Biochemist: The target is the archaeal large ribosomal subunit protein eL31: MPDEQVYTIPLSDRRKAHKNKRASRAINMIKEFLENHMNTEEVKIDIDLNEKIWRNSASNPPSKIRVRALKRDDGVVEAYLAE

The starting binder is a nanobody, numbered sequentially along its chain: EVQLVESGGGLVQPGGSLRLSCAASGRTFSDYAMAWFRQAPGQEREFVAGIGRSGGETLYADSVRGRFTNSRDNSKNTLYLQMNSLRAEDTAVYYCAARRSDFPLLLPYIGAIKYWGQGTLVTVSS

In silico complex, binder last:
């Protein structure tokens, strides 16, 4: 198995974005978190994780999210919904 | 709901080849990363090969790398496993497996699999 880490990522800062941009902000927060914590320059968000963030519209993403992150041999991190 | 049906299993001599197919029905096949697992008598089910939903990223167990090729045709909702240079230790029931995912890296974790086929038997014997 590639390197695996499970994080609970707080997303409260997403509310600083305009209401219709909050889900996009939340996605970027996840990417920035994983880039810093897993020392990577590229994070790819898996379909179930993306849908969890967008489930209730662009303006109402969750305040935190549990993710399973796996780092590929080329250094790219794949982020999955851990729930 | 996704239903998976494997076919193509059978008896083959060592050194031979066999192609397995997995037909998928139900929800959109192209949203699923797909895998093959196998289980020999008295052993745990083990990962064989995985492929991302687009068909571009592949992952193989070390024991099959270079001999097996996993591929998919999203227009036909079908996953394939081409098995070459077969050995007696490849004898097992082969299962098609699916997880709603873009990428294959989580597929070796058996608890990540959402849908399973019923299996097709491959016997490699003289």
């Amino acid at each position: 198995m590639p390197d695996e880490q499970v994080y609970t990522i707080p997303l409260s800062d997403r509310r600083k974005a305009h209401k219709n941009k909050r889900a996009s902000r939340a996605i970027n927060m996840i990417k920035e978190f994983l880039e810093n914590h897993m020392n990577t320059e590229e994070v790819k968000i898996d379909i179930d994780l993306n849908e969890k963030i967008w489930r209730n519209s662009a303006s109402n993403p969750p305040s935190k999210i549990r993710v399973r992150a796996l780092k590929r041999d080329d250094g790219v991190v794949e982020a999955y919904l851990a729930e | 709901e996704v239903q998976l049906v494997e076919s193509g299993g059978g008896l083959v001599q060592p050194g031979g080849s066999l192609r397995l197919s997995c037909a998928a029905s139900g929800r959109t096949f192209s949203d699923y990363a797909m895998a093959w697992f196998r289980q020999a008598p008295g052993q745990e089910r083990e990962f064989v090969a995985g492929i991302g939903r687009s068909g571009g990223e592949t992952l193989y167990a070390d024991s099959v790398r270079g001999r097996f090729t996993n591929s998919r045709d999203n227009s036909k909702n079908t996953l394939y496993l081409q098995m070459n240079s077969l050995r007696a230790e490849d004898t097992a029931v082969y299962y098609c497996a699916a997880r709603r995912s873009d990428f294959p890296l989580l597929l070796p974790y058996i608890g990540a699999i959402k849908y399973w086929g019923q299996g097709t038997l491959v016997t490699v014997s003289s």

Where do they meet?

Structural biologist: The binder's CDR3 covers target strand residues K44, R68, L70, R72, E78 and Y80, loop residues M1, P2 and D46, and helical I47, D48 and E51. The structures are models, so read every binding effect as a prediction.

Biochemist: Explain what R99Y, D102E and L105I, all in CDR3, do to binding.

Structural biologist: They sharply impair predicted binding, leaving no reliable pose. Originally, R99 grazes target Y80, D102 hydrogen-bonds to target D46 and I47, and L105 rests against target P2, L70, R72 and E78. No single edit can be blamed.

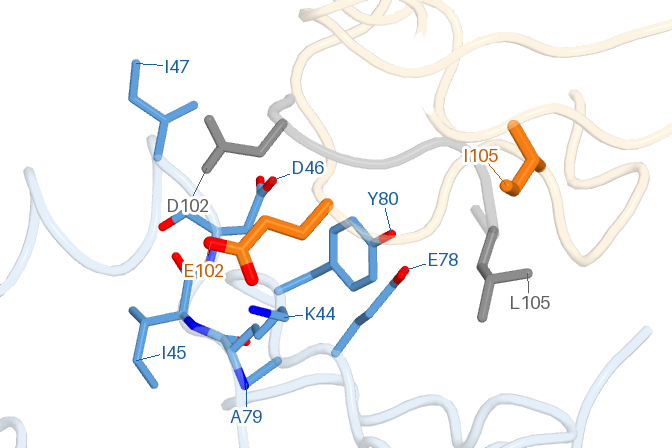
L105I and D102E overlaid on the earlier pose near target D46, I47 and E78, with old side chains gray, new ones orange and target residues blue. Each close-up shows one of several predicted models, with close polar atoms joined by dashes; the discussion ignores those that don't recur across predictions.

Biochemist: Tell me if R100K, D102I and L105K compromise binding.

Structural biologist: Yes, severely in the prediction; the mutant finds no convincing placement. R100 normally forms salt bridges with target D48 and E51. Lysine may reproduce them poorly, or bring unwelcome charge near target R72 at position 105.

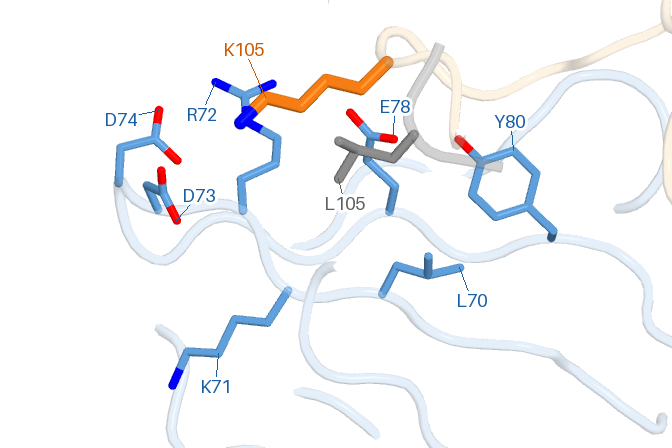
L105K overlaid on the earlier pose near target L70, R72 and E78.

Biochemist: State whether F103I with P104V is favourable or unfavourable.

Structural biologist: Strongly unfavourable in the model, with docking uncertain. F103 lies across target K44, D46 and E78, while P104 skims target Y80. Losing both the flat ring and proline's rigidity may unsettle CDR3.

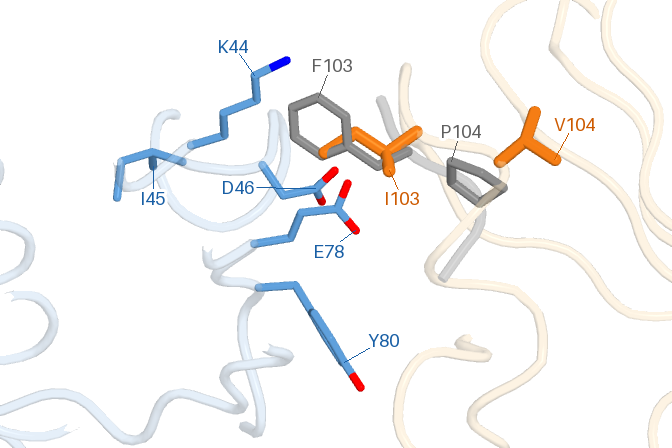
F103I and P104V beside target K44, D46, E78 and Y80.

Biochemist: What do S101I and D102H do?

Structural biologist: They greatly weaken predicted binding, and no dependable pose emerges. Both original residues hydrogen-bond to target D46, and isoleucine lacks serine's hydroxyl, which may contribute.

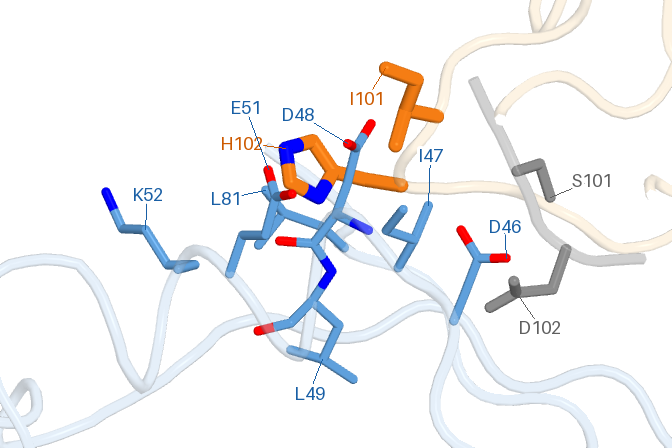
D102H and S101I overlaid on the earlier pose near target D46, I47 and D48.

Biochemist: Do G111S and A112W in CDR3 compromise binding?

Structural biologist: No, they strengthen predicted binding, and this mutant becomes the running best. Neither original residue steadily touches the target. S111 still doesn't, but W112 reaches target Y80, plausibly adding aromatic packing. Binder D31 also gains target I47, while L105 loses target R72.

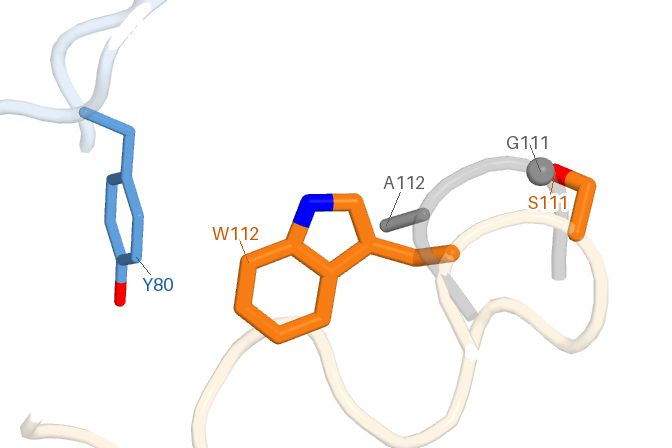
A112W and G111S with target Y80.

Biochemist: Are E57S, L105I and Y109S favourable or unfavourable?

Structural biologist: Very unfavourable, by prediction, with no trustworthy pose. Serine removes the salt bridge from CDR2's E57 to target R72. The other edits reshape the side chain against target L70 and remove a CDR3 ring brushing target M1 and P2.

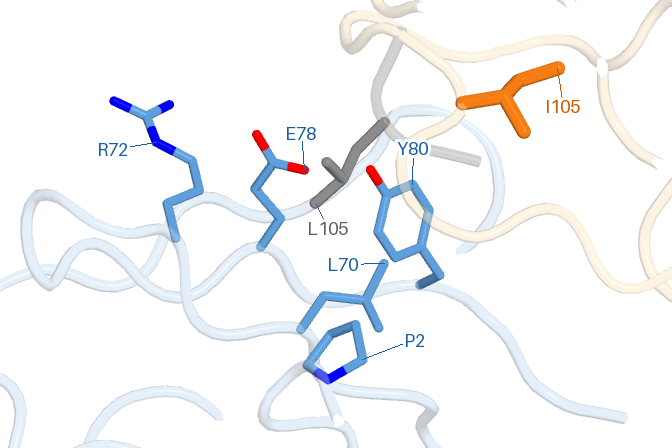
L105I near target P2, L70 and E78.

Biochemist: Explain the effect of L106I with Y109N.

Structural biologist: Predicted binding falls steeply, and the placement is unresolved. L106 nestles against target L70 and Y80, where isoleucine's earlier branching may fit badly, though the loss of Y109's ring could also matter.

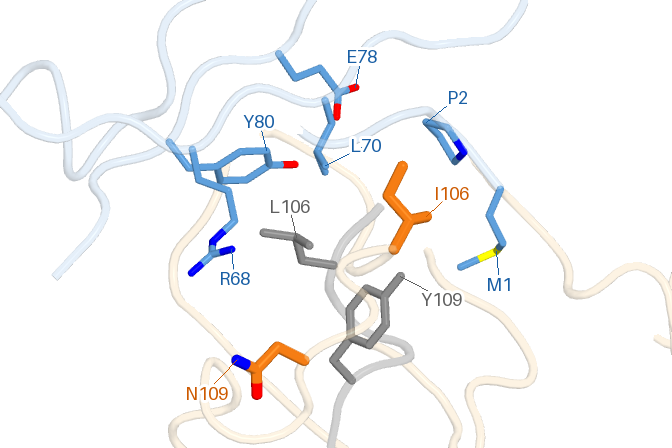
L106I and Y109N near target M1, P2, L70 and Y80.

Biochemist: Tell me if D102E, F103Y and W112V compromise binding.

Structural biologist: Yes, heavily; the model cannot settle on a pose. The edits lengthen an acid beside target D46, add a hydroxyl to the ring near target E78, and remove the tryptophan against target Y80. Any could be responsible.

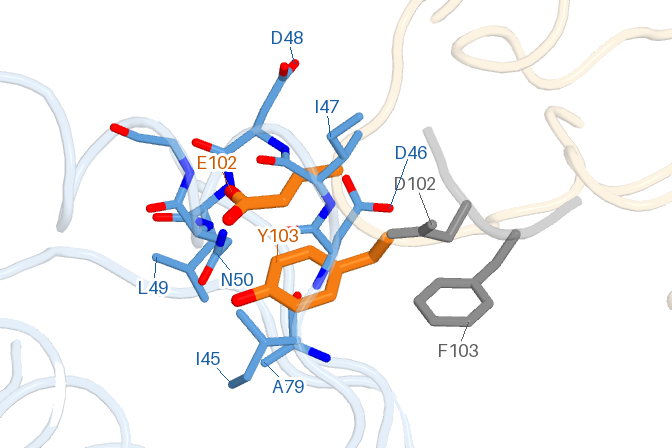
F103Y and D102E overlaid on the earlier pose near target I45, D46 and I47.

Biochemist: State whether L105Y, L106M and P108A are favourable or unfavourable.

Structural biologist: Favourable in the prediction, so all three join the running best. Y105 keeps target P2 and trades L70 and E78 for R72. M106 retains target L70 and Y80 and adds M1 and P2, perhaps through its flexibility. Position 108 has no steady contact before or after, while binder Y109 settles onto target P2. The credit can't be divided.

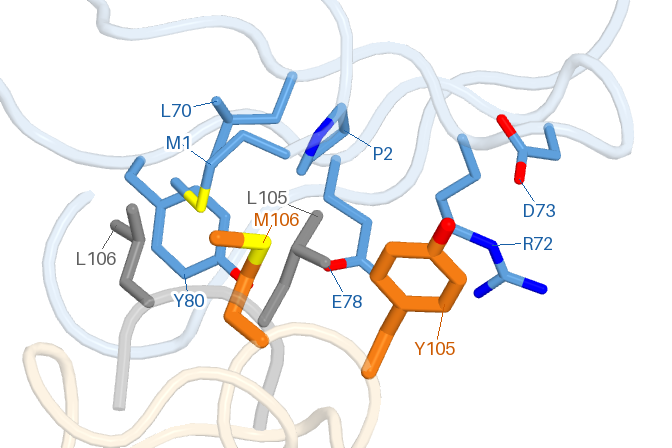
L105Y and L106M among target M1, P2, L70, R72 and Y80.

Biochemist: What does D31S in CDR1 do?

Structural biologist: It leaves predicted binding about unchanged, and D31 stays. Aspartate leans on target I47 while serine only grazes it, suggesting that this contact matters little.

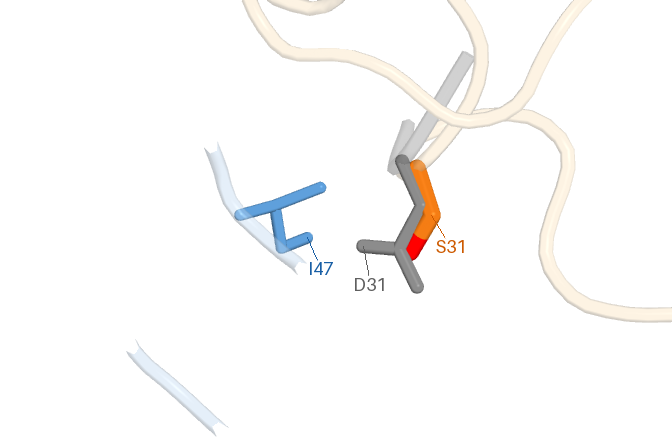
D31S beside target I47.

Biochemist: Does D102W compromise binding?

Structural biologist: It doesn't; predicted binding improves, giving a new running best. Tryptophan keeps the backbone hydrogen bond to target D46, gives up the one to I47, and spreads over target I45, D46, I47 and N50. Broader packing and relief of repulsion from D46 probably both help. Binder E57 also gains a salt bridge to target K44.

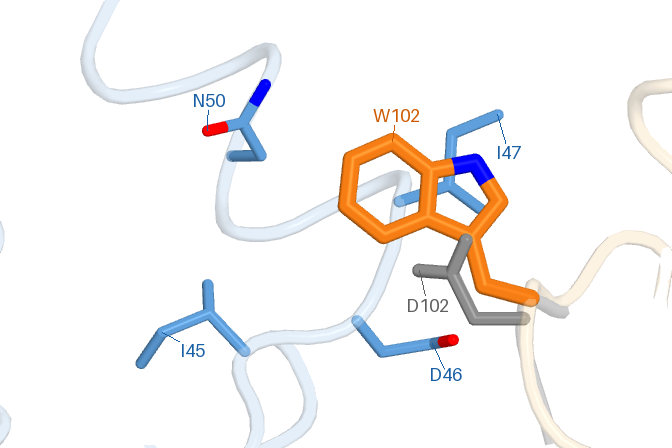
D102W with target I45, D46, I47 and N50.

Biochemist: Are D31E, F103L and Y109D favourable or unfavourable?

Structural biologist: Markedly unfavourable in the model. E31 loses target I47, and D109 loses target M1 and P2, as does binder M106. L103 gains target Y80 and a backbone hydrogen bond to D46 but loses I45, as does binder W102. Thinner hydrophobic coverage may explain the drop.

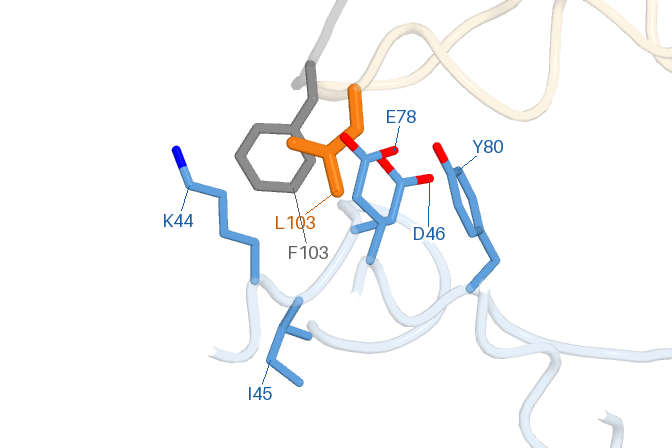
F103L near target K44, I45, D46, E78 and Y80.

Biochemist: Explain what D31R, Y105A and Y109F do.

Structural biologist: They impair predicted binding badly. R31 leaves target I47, and F109 exchanges target M1 for L70. A105 adds target L70 and E78, and new backbone hydrogen bonds form, yet binder M106 loses target M1 and P2, and binder W102 loses target I45. With gains and losses mixed, the contacts don't clearly explain it.

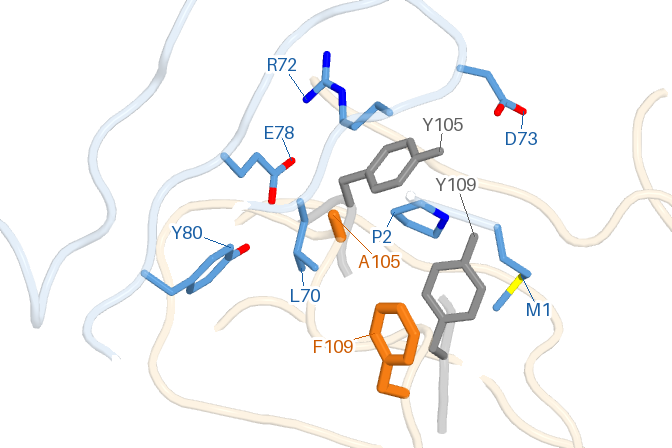
Y105A and Y109F near target M1, P2, L70 and R72.

Biochemist: Tell me if W112V compromises binding.

Structural biologist: Yes, predicted binding suffers greatly. W112 now covers target R68, L70 and Y80; valine holds none of them, and binder M106 slips off target P2. This lone edit suggests that tryptophan's reach is important here.

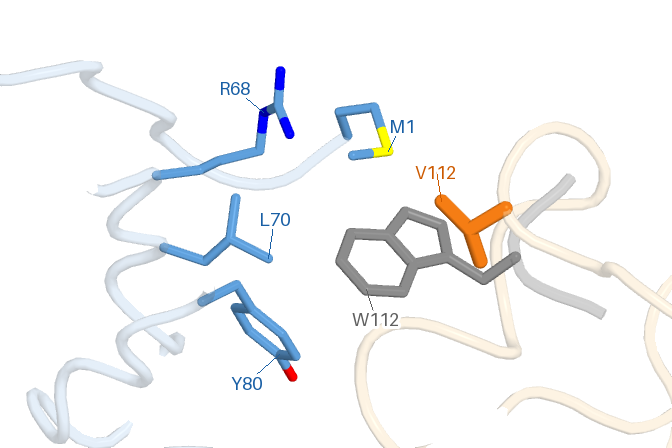
W112V near target R68, L70 and Y80.

Biochemist: State whether W102E with Y105D is favourable or unfavourable.

Structural biologist: Deeply unfavourable, as modelled. E102 keeps only the backbone hydrogen bond to target D46. D105 stays against target R72 but loses P2 and sits near the similarly charged E78. Lost packing and repulsion are both plausible causes.

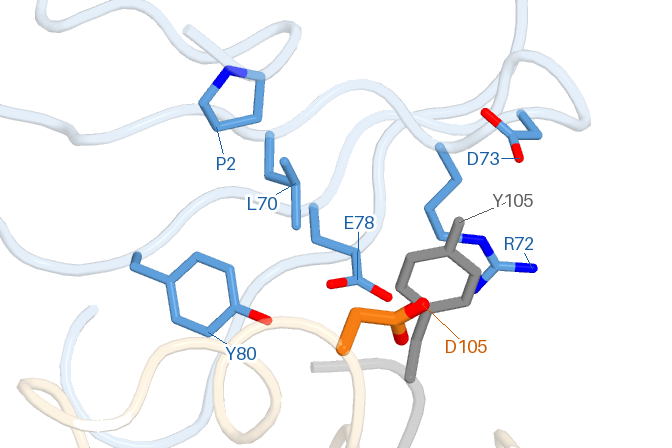
Y105D near target P2, R72 and E78.

Biochemist: What does R100H do?

Structural biologist: Predicted binding is essentially unchanged, so R100 stays. Histidine still contacts target I47 and replaces the salt bridges to target D48 and E51 with a hydrogen bond to D48. Those bridges therefore seem dispensable here.

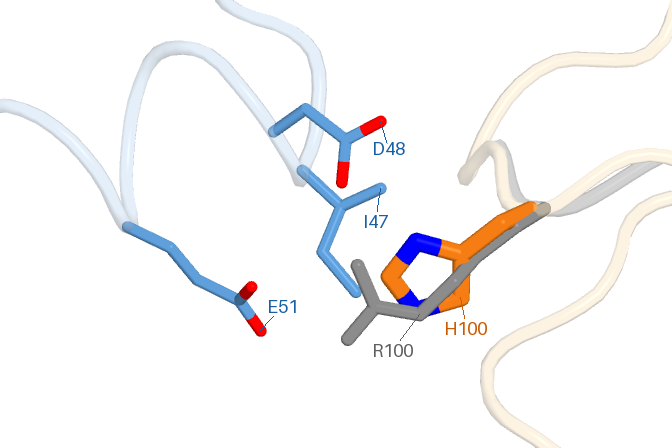
R100H beside target I47, D48 and E51.

Biochemist: Which design is best overall?

Structural biologist: The one carrying D102W, L105Y, L106M, P108A, G111S and A112W, predicted to bind far better than the start, with a confidently modelled interface: EVQLVESGGGLVQPGGSLRLSCAASGRTFSDYAMAWFRQAPGQEREFVAGIGRSGGETLYADSVRGRFTNSRDNSKNTLYLQMNSLRAEDTAVYYCAARRSWFPYMLAYISWIKYWGQGTLVTVSS

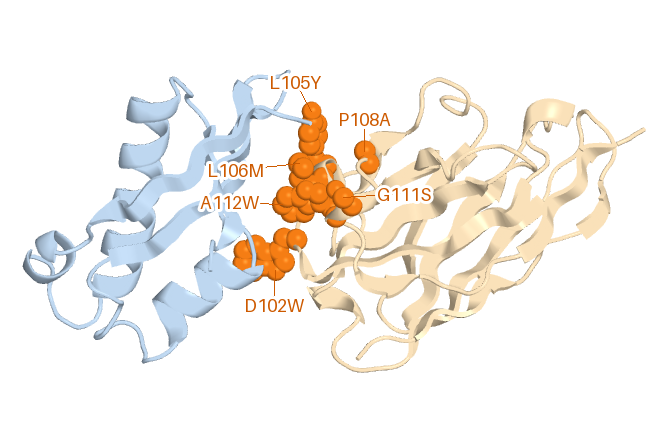
The final complex, with the target pale blue, the binder pale orange and the changed side chains as orange spheres.

Biochemist: What does this target want from a binder?

Structural biologist: The predictions favour large, mostly aromatic CDR3 side chains. Single edits support tryptophan at 102, over target I45 to N50, and at 112, over target R68, L70 and Y80. With evidence only from combined edits, they favour F103 across target K44 and D46, Y105 against target R72, and M106 and Y109 on target M1 and P2. Binder E57 and S101 supply polar contacts, while position 31 tolerates serine and position 100 histidine.

The models argue against shrinking W112 and, less certainly, against acids at 102, 105 or 109. Every mutant placing isoleucine or valine within positions 101 to 106 also fares poorly, though always alongside other edits.